Target, an HK97 gp10 family phage protein or one domain of it: MAADIDRIVVNTEKRMLLVMKQSLINAINEMQTPVGKGGKMRVDTGFLRASGQASLNGMPSGPSMKPKEGSFDWSSTQTEATIGSMQFGAVLHWAWTANYARYREAYDGFMYSTLQNWQQIVDKVVAEAKARFP

Starting binder, a nanobody of 118 residues: QVQLVETGGGLVQPGGSLKLSCAASGSISGFSIVGWYRQAPGKQRELVATMSKSGSTYSEDSVKGRFTISRDNAKNTVYLQMNSLKPEDTAVYYCNALTLDDDFESYWGQGTQVTVSS

This is the structural model for those sequences.
């Protein structure tokens, strides 16, 4: 019956989306991990880290230059809300809006090192999902 | 499973204030993130403000310093205090509640219209 095949496809898409969402969250959190907490991103004022944004509506927009005053702290809530709302087939955009971000990446490698670990990140998420839903 | 209902929208003059409420049919303390989105005519829905389970908040740059998200877990209600309103804030405002660790379940309200016009 065609309904059984459709149900299998829908369930597969839901599981794939769950794994993708958690893997993206984990990857971004790894990229955002400061030196001293096991990561590669050096944190001075905090502006680079705070400029990290996720978007489903094209490339993120945000301040490219550090404001003169204020404290800069990154909260994962924007990223988690954005990824959590993804539907199947969505394209996630991630960027650091700080205008010096590419130079810091070239020096510190916080994005590149995480991308090299992508398969390991996904495998861990799959294993954790199986443990929760045996 | 959980229904969200927004109230508090309306017509307001530039510079005015509104407080939006989002009443949940069940407990909101278990959601990983609660938040507010808005959609202006002809534009895509955009994130306005979020609050994590631990109380950490985020606000878009365009509303930072003017809008404040809060919640009352005892009343199962999420709020958005909107000050210094501008015509650009005109939109339908939607409440959202999201789980992250279990199944990424997302619940949306039907929205409440905010119109800022002189």
């Amino acid at each position: 019956m065609a309904a059984d095949i459709d149900r299998i496809v829908v369930n597969t898409e839901k599981r794939m989306l769950l794994v993708m969402k958690q893997s993206l969250i984990n990857a971004i959190n790894e990229m955002q991990t400061p030196v001293g907490k096991g990561g590669k991103m050096r944190v001075d004022t905090g502006f680079l880290r705070a400029s990290g944004q996720a978007s489903l509506n094209g490339m993120p927009s945000g301040p490219s230059m550090k404001p003169k005053e204020g404290s800069f702290d990154w909260s994962s809530t924007q990223t988690e809300a954005t990824i959590g709302s993804m539907q199947f087939g969505a394209v996630l955009h991630w960027a650091w809006t700080a205008n010096y971000a590419r130079y810091r990446e070239a020096y510190d490698g916080f994005m590149y090192s995480t991308l090299q670990n992508w398969q390991q990140i996904v495998d861990k998420v799959v294993a954790e999902a199986k443990a929760r839903f045996p | 499973q959980v229904q969200l209902v927004e109230t508090g929208g309306g017509l307001v003059q530039p510079g005015g204030s509104l407080k939006l409420s989002c009443a949940a049919s069940g407990s909101i303390s278990g959601f990983s993130i609660v938040g507010w989105y808005r959609q202006a005519p002809g534009k895509q829905r955009e994130l306005v403000a979020t609050m994590s389970k631990s109380g950490s908040t985020y606000s878009e740059d365009s509303v930072k310093g003017r809008f404040t998200i809060s919640r009352d877990n005892a009343k199962n209600t999420v709020y958005l205090q909107m000050n210094s309103l501008k015509p650009e804030d005109t939109a339908v405002y939607y409440c959202n509640a999201l789980t992250l660790d279990d199944d990424f379940e997302s619940y949306w309200g039907q929205g409440t219209q905010v119109t800022v016009s002189s």

The site was largely helical, with target Leu18, Lys21, Gln22 and Ile25 on one stretch, Thr77 to Ser85 on another, and Arg132 near the chain's end. Residues are numbered sequentially along each chain, not by an antibody scheme. All structures were predicted, and every effect on binding was assessed from those models rather than measured.

In the starting nanobody, CDR3 Phe104 lay against the first stretch and target Gly84. Binder Ile33, Leu47, Thr50, Tyr58, Leu98 and Leu100 covered the second, while binder Asp101 and Asp102 engaged target Arg132, and framework Gln44 and Arg45 met target Asn57. This was the first template, the best design so far on which changes were made.

The first design combined Ser52→Leu and Tyr58→His in CDR2 with Leu98→Tyr in CDR3, and was predicted to lower affinity sharply. Binder Ser52 had grazed target Thr77, Tyr58 had rested on target Gln78, and Leu98 on target Ala81 and Gly84. The variant could not be placed reliably on the target, and no single change could be blamed.

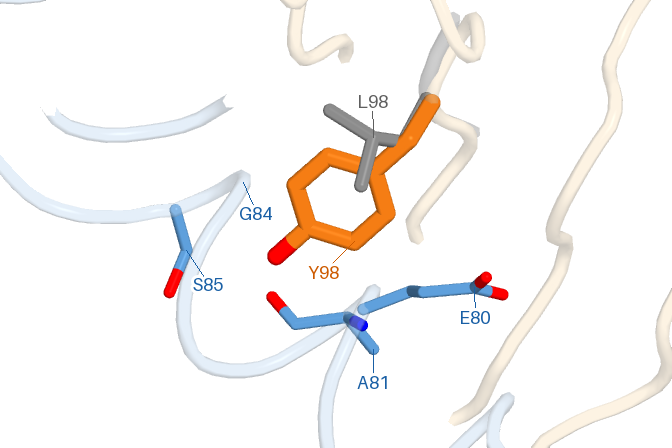
Leu98→Tyr laid onto the template's pose near target Glu80, Ala81, Gly84 and Ser85, with the old side chain gray, the new one orange and target residues blue. The close-ups each come from a single predicted structure, whose polar contacts are dashed; the discussion ignores those that don't recur across predictions.

Phe104→Trp, in CDR3, left the binder holding the target less tightly in the prediction. The larger indole added a hydrogen bond to target Gln22 and reached Ile83, but gave up Leu18. Elsewhere, binder Glu105 gained a salt bridge with target Lys14, while binder Asp101 lost its backbone hydrogen bond to target Arg132. The loop may have shifted to fit the ring, at a cost that outweighed the gains.

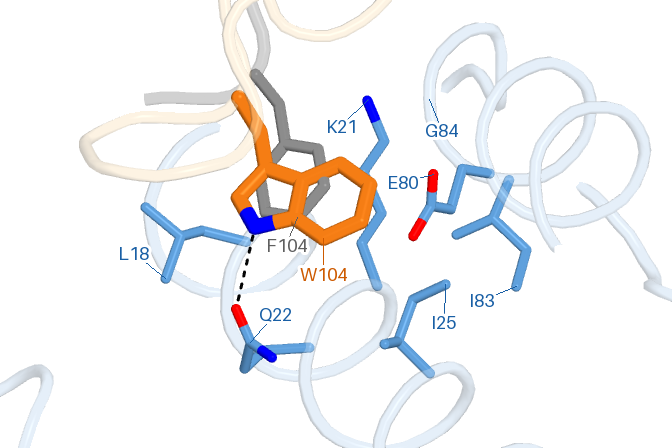
Phe104→Trp among target Leu18, Lys21, Gln22, Ile25, Ile83 and Gly84.

After Ile33→Leu in CDR1, together with Phe104→Trp and Ser106→Asn in CDR3, modelled binding improved. Binder Leu33 kept target Glu80 and Ala81 but let go of Thr77. Trp104 again bonded to target Gln22 and reached Ile83, this time retaining Leu18. Binder Ser106 had made no lasting contact, whereas the longer asparagine hydrogen-bonded to the backbone of target Gly84. Binder Leu47 moved from target Gln78 to Ala81, which binder Thr50 also now packed against. Since tryptophan alone had fared worse, one or both companion changes evidently mattered. This design became the template.

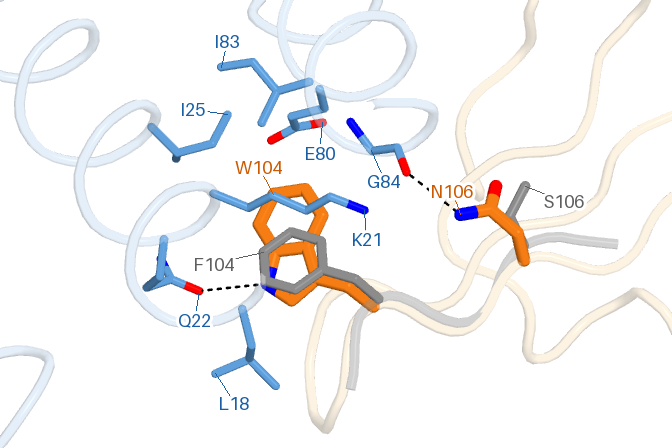
Phe104→Trp and Ser106→Asn with target Leu18, Lys21, Gln22, Ile25, Ile83 and Gly84.

Under Tyr58→Arg, the interaction was expected to be strongly disfavoured. The CDR2 tyrosine had lain against target Gln78, and with arginine no dependable complex emerged. A flexible, charged chain was probably a poor substitute for a flat ring against the glutamine.

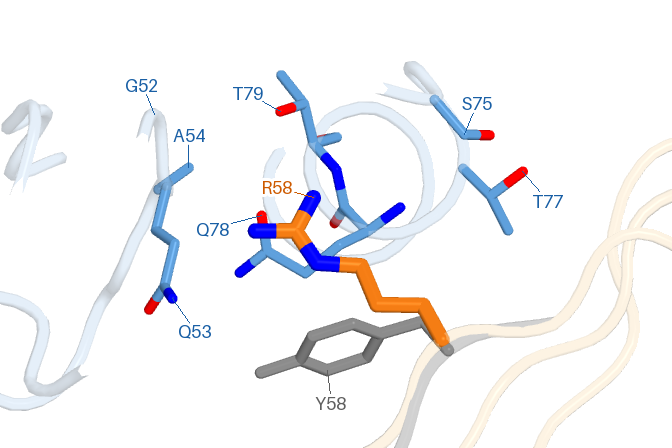
Tyr58→Arg laid onto the template's pose near target Gln53, Thr77 and Gln78.

For Leu33→Phe, Leu100→Tyr and Asp103→Thr together, the computed outcome against the template was strongly negative. Binder Leu33 had packed against target Glu80 and Ala81, Leu100 against Glu80, and Asp103 had only brushed target Leu18. The model settled on no clear arrangement. Two new rings near Glu80 may have crowded the helix, although removing the CDR3 charge could also have contributed.

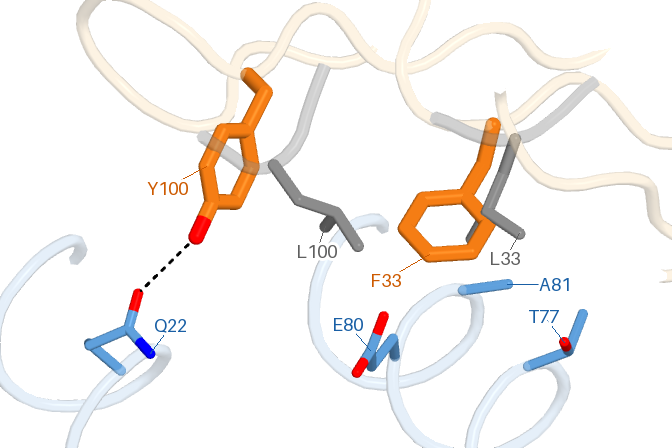
Leu33→Phe and Leu100→Tyr near target Gln22, Thr77, Glu80 and Ala81.

The design carrying Leu33→Pro, Ser52→Ile and Ser56→Gly was rated by the prediction as much weaker in affinity. It replaced the leucine on target Glu80 and Ala81 and two CDR2 serines that skimmed target Thr77, with Ser56 also near Ser75. Its placement was uncertain. Proline restricts a backbone and glycine loosens it, so altered loop shapes were plausible, but the three effects could not be separated.

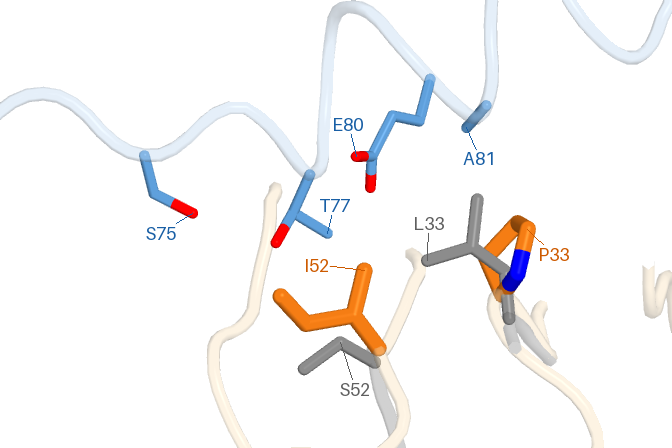
Leu33→Pro and Ser52→Ile laid onto the template's pose near target Ser75, Thr77, Glu80 and Ala81.

With Trp104→Asn, the binder was predicted to hold the target less tightly. The indole's broad packing and its bond to target Gln22 gave way to a hydrogen bond with target Lys21. Binder Leu100 picked up target Ile25 and, through its backbone, Gln22. Binder Asn106 switched from the backbone of target Gly84 to that of Ser85, and binder Leu47 lost target Ala81. These adjustments apparently could not replace a large ring covering the nonpolar surface between the two stretches.

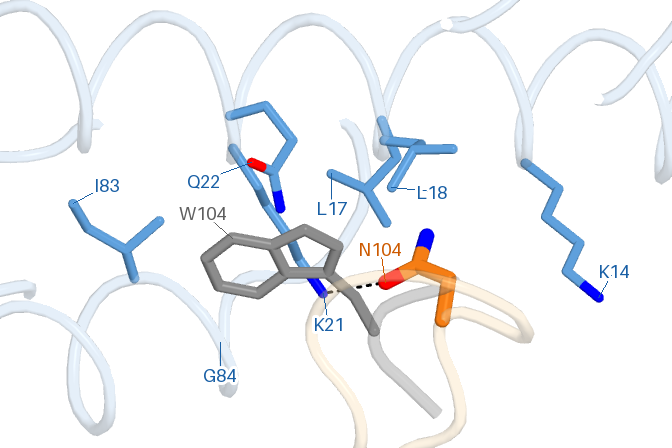
Trp104→Asn among target Leu18, Lys21, Gln22, Ile83 and Gly84.

Computed binding deteriorated greatly after Ser56→Leu. The CDR2 serine had made only glancing contact with target Ser75 and Thr77, yet its replacement left no credible docking. A bulkier, nonpolar group may have been ill suited to this hydroxyl-bearing edge of the site.

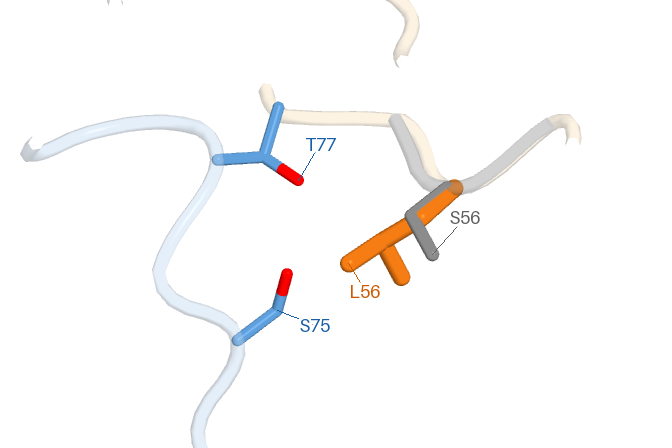
Ser56→Leu laid onto the template's pose near target Ser75 and Thr77.

Leu33→Trp was expected to disfavour the interaction heavily. Leucine had fitted against target Glu80 and Ala81, whereas the tryptophan variant could not be positioned with confidence. Alanine lets a partner come close to the helix, which probably left too little room for an indole.

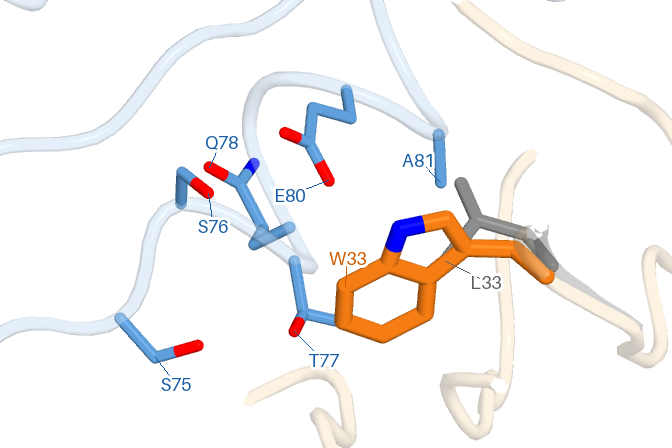
Leu33→Trp laid onto the template's pose near target Thr77, Gln78, Glu80 and Ala81.

Compared with the template, Tyr58→Asp gave a strongly negative computed result. The ring on target Gln78 became a short carboxylate, and the complex was no longer well defined. With both charges now faring badly here, loss of the ring seemed a likelier cause than the sign of the charge.

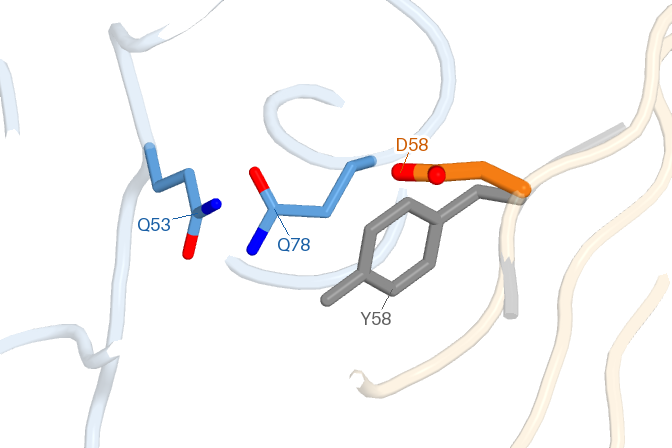
Tyr58→Asp laid onto the template's pose near target Gln53 and Gln78.

Tyr58→Gly was classed as a large loss of predicted affinity. It removed the side chain that had met target Gln78, and no trustworthy binding mode remained. Glycine adds neither bulk nor charge, so this supported a need for the tyrosine itself, though extra backbone freedom may also have hurt.

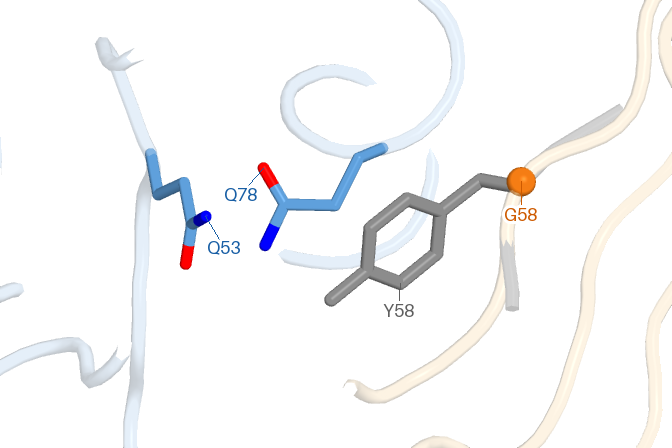
Tyr58→Gly laid onto the template's pose near target Gln53 and Gln78.

Leu98→Tyr, now on its own, left the modelled binder attached far less tightly. In this template the CDR3 leucine sat against target Gly84, and with tyrosine the binder found no convincing position. Glycine exposes the helix backbone to close packing, which a longer, rigid ring may have obstructed.

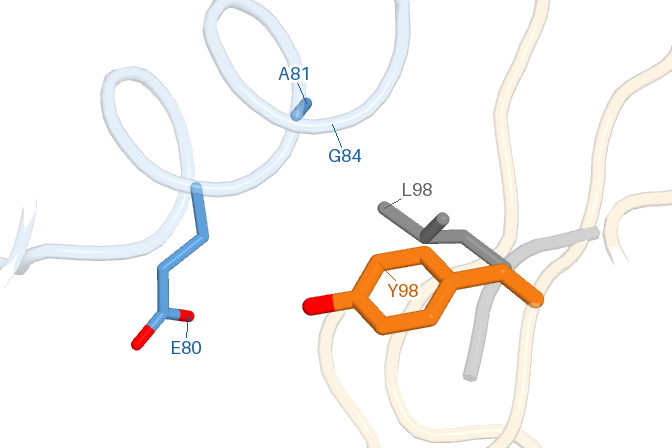
Leu98→Tyr laid onto the template's pose near target Glu80, Ala81 and Gly84.

Predicted binding fell steeply after Ser56→Phe. The light contact with target Ser75 and Thr77 gave way to an unresolved complex. As with leucine, a large hydrophobic side chain seemed to suit this polar margin poorly.

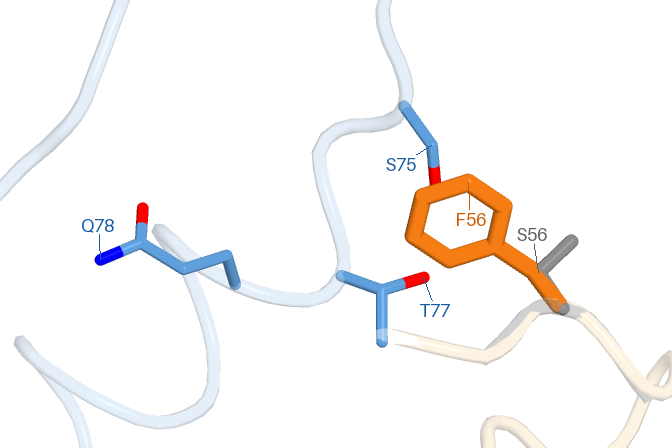
Ser56→Phe laid onto the template's pose near target Ser75, Thr77 and Gln78.

Under Ser56→Asp, the interaction was expected to be favoured. The aspartate still grazed target Thr77, no longer touched Ser75 and formed no new bond, so the contacts did not explain the gain. A short, polar side chain was at least consistent with the setting. This design became the template.

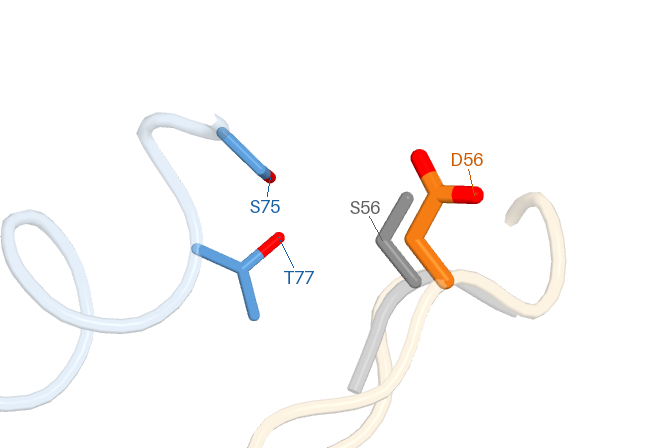
Ser56→Asp beside target Ser75 and Thr77.

Leu98→Pro came out strongly negative for computed binding relative to the new template. Leucine had covered target Gly84, and the proline variant had no reliable placement. Proline has less reach and lacks a backbone NH, so it may have both lost the packing and distorted the base of CDR3.

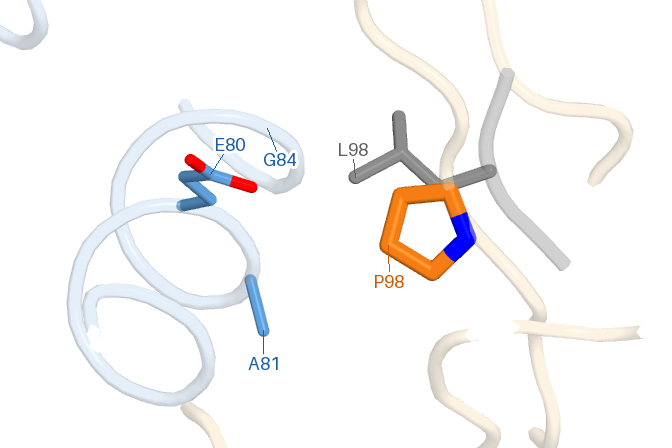
Leu98→Pro near target Glu80, Ala81 and Gly84.

Leu33→Arg was predicted to lower affinity severely. Although the leucine had lain against target Glu80, a potential salt-bridge partner, arginine produced no well-supported complex. The position appeared to need compact nonpolar packing on Glu80 and Ala81 more than an opposite charge.

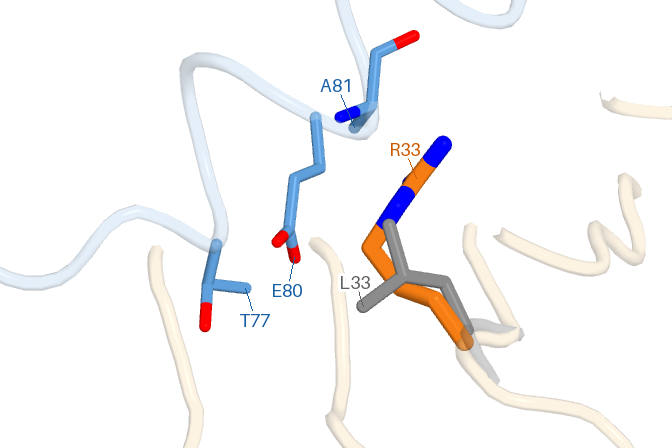
Leu33→Arg laid onto the template's pose near target Thr77, Glu80 and Ala81.

Leu100→Ile left the binder gripping the target more tightly, according to the model. Both side chains packed against target Glu80, so the contacts offered no explanation. Branching closer to the backbone may have steadied CDR3 or improved the fit. The change was carried into the template.

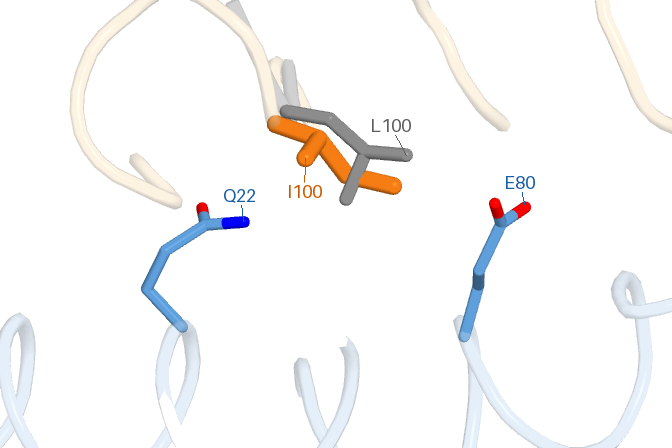
Leu100→Ile near target Gln22 and Glu80.

After Tyr58→Asn, Leu98→Arg and Ile100→Thr together, modelled binding deteriorated markedly. The side chains that had packed against target Gln78, Gly84 and Glu80, respectively, all became polar or charged, and no clear docking survived. Earlier results at binder positions 58 and 98 made either change a plausible cause, while the threonine's own effect remained unknown.

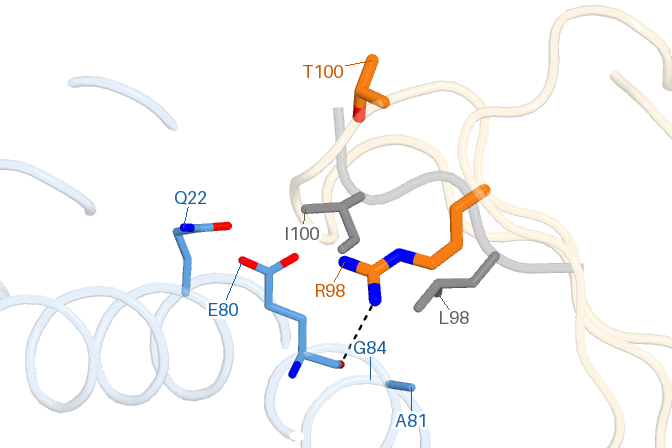
Leu98→Arg and Ile100→Thr near target Gln22, Glu80, Ala81 and Gly84.

The best design overall carried Ile33→Leu, Ser56→Asp, Leu100→Ile, Phe104→Trp and Ser106→Asn. It was predicted to bind far better than the starting nanobody, with moderate confidence in its interface.

Its sequence: QVQLVETGGGLVQPGGSLKLSCAASGSISGFSLVGWYRQAPGKQRELVATMSKSGDTYSEDSVKGRFTISRDNAKNTVYLQMNSLKPEDTAVYYCNALTIDDDWENYWGQGTQVTVSS

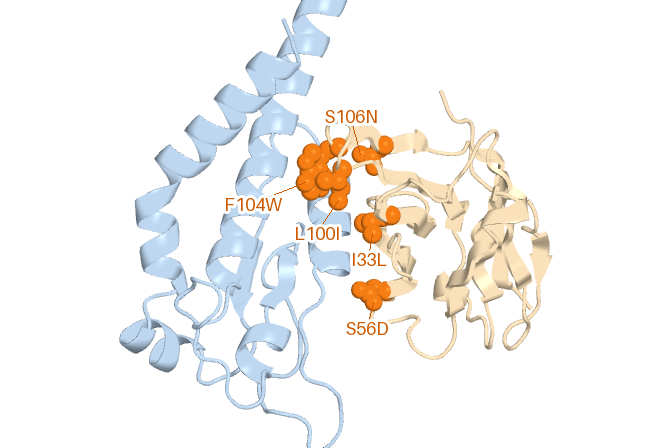
The whole final complex, with the target pale blue, the binder pale orange and side chains that differ from the start as orange spheres.

The predictions favoured close packing along the target's Gln78 to Ser85 stretch: binder Tyr58 on Gln78, Leu33 on Glu80 and Ala81, Thr50 on Ala81, Ile100 on Glu80 and Leu98 on Gly84. Hydrogen bonds to the target backbone accompanied it, from binder Tyr37 to Ala81 and from Asn106 to Gly84. Binder position 104 called for a large aromatic against target Lys21, Gln22, Ile25, Ile83 and Gly84, with tryptophan, which also bonded to Gln22, coming out ahead only alongside Leu33 and Asn106. Binder Asp103 ended up paired with target Arg132 and packed against Leu18 and Phe133, though it was never varied alone.

On the binder, the models favoured keeping the tyrosine at 58, medium-sized aliphatic side chains at 33, 98 and 100, and a short polar residue, preferably aspartate, at 56. They argued against tryptophan or arginine at 33, bulky hydrophobic groups at 56, tyrosine or proline at 98, and exchanging the ring at 104 for a small polar side chain.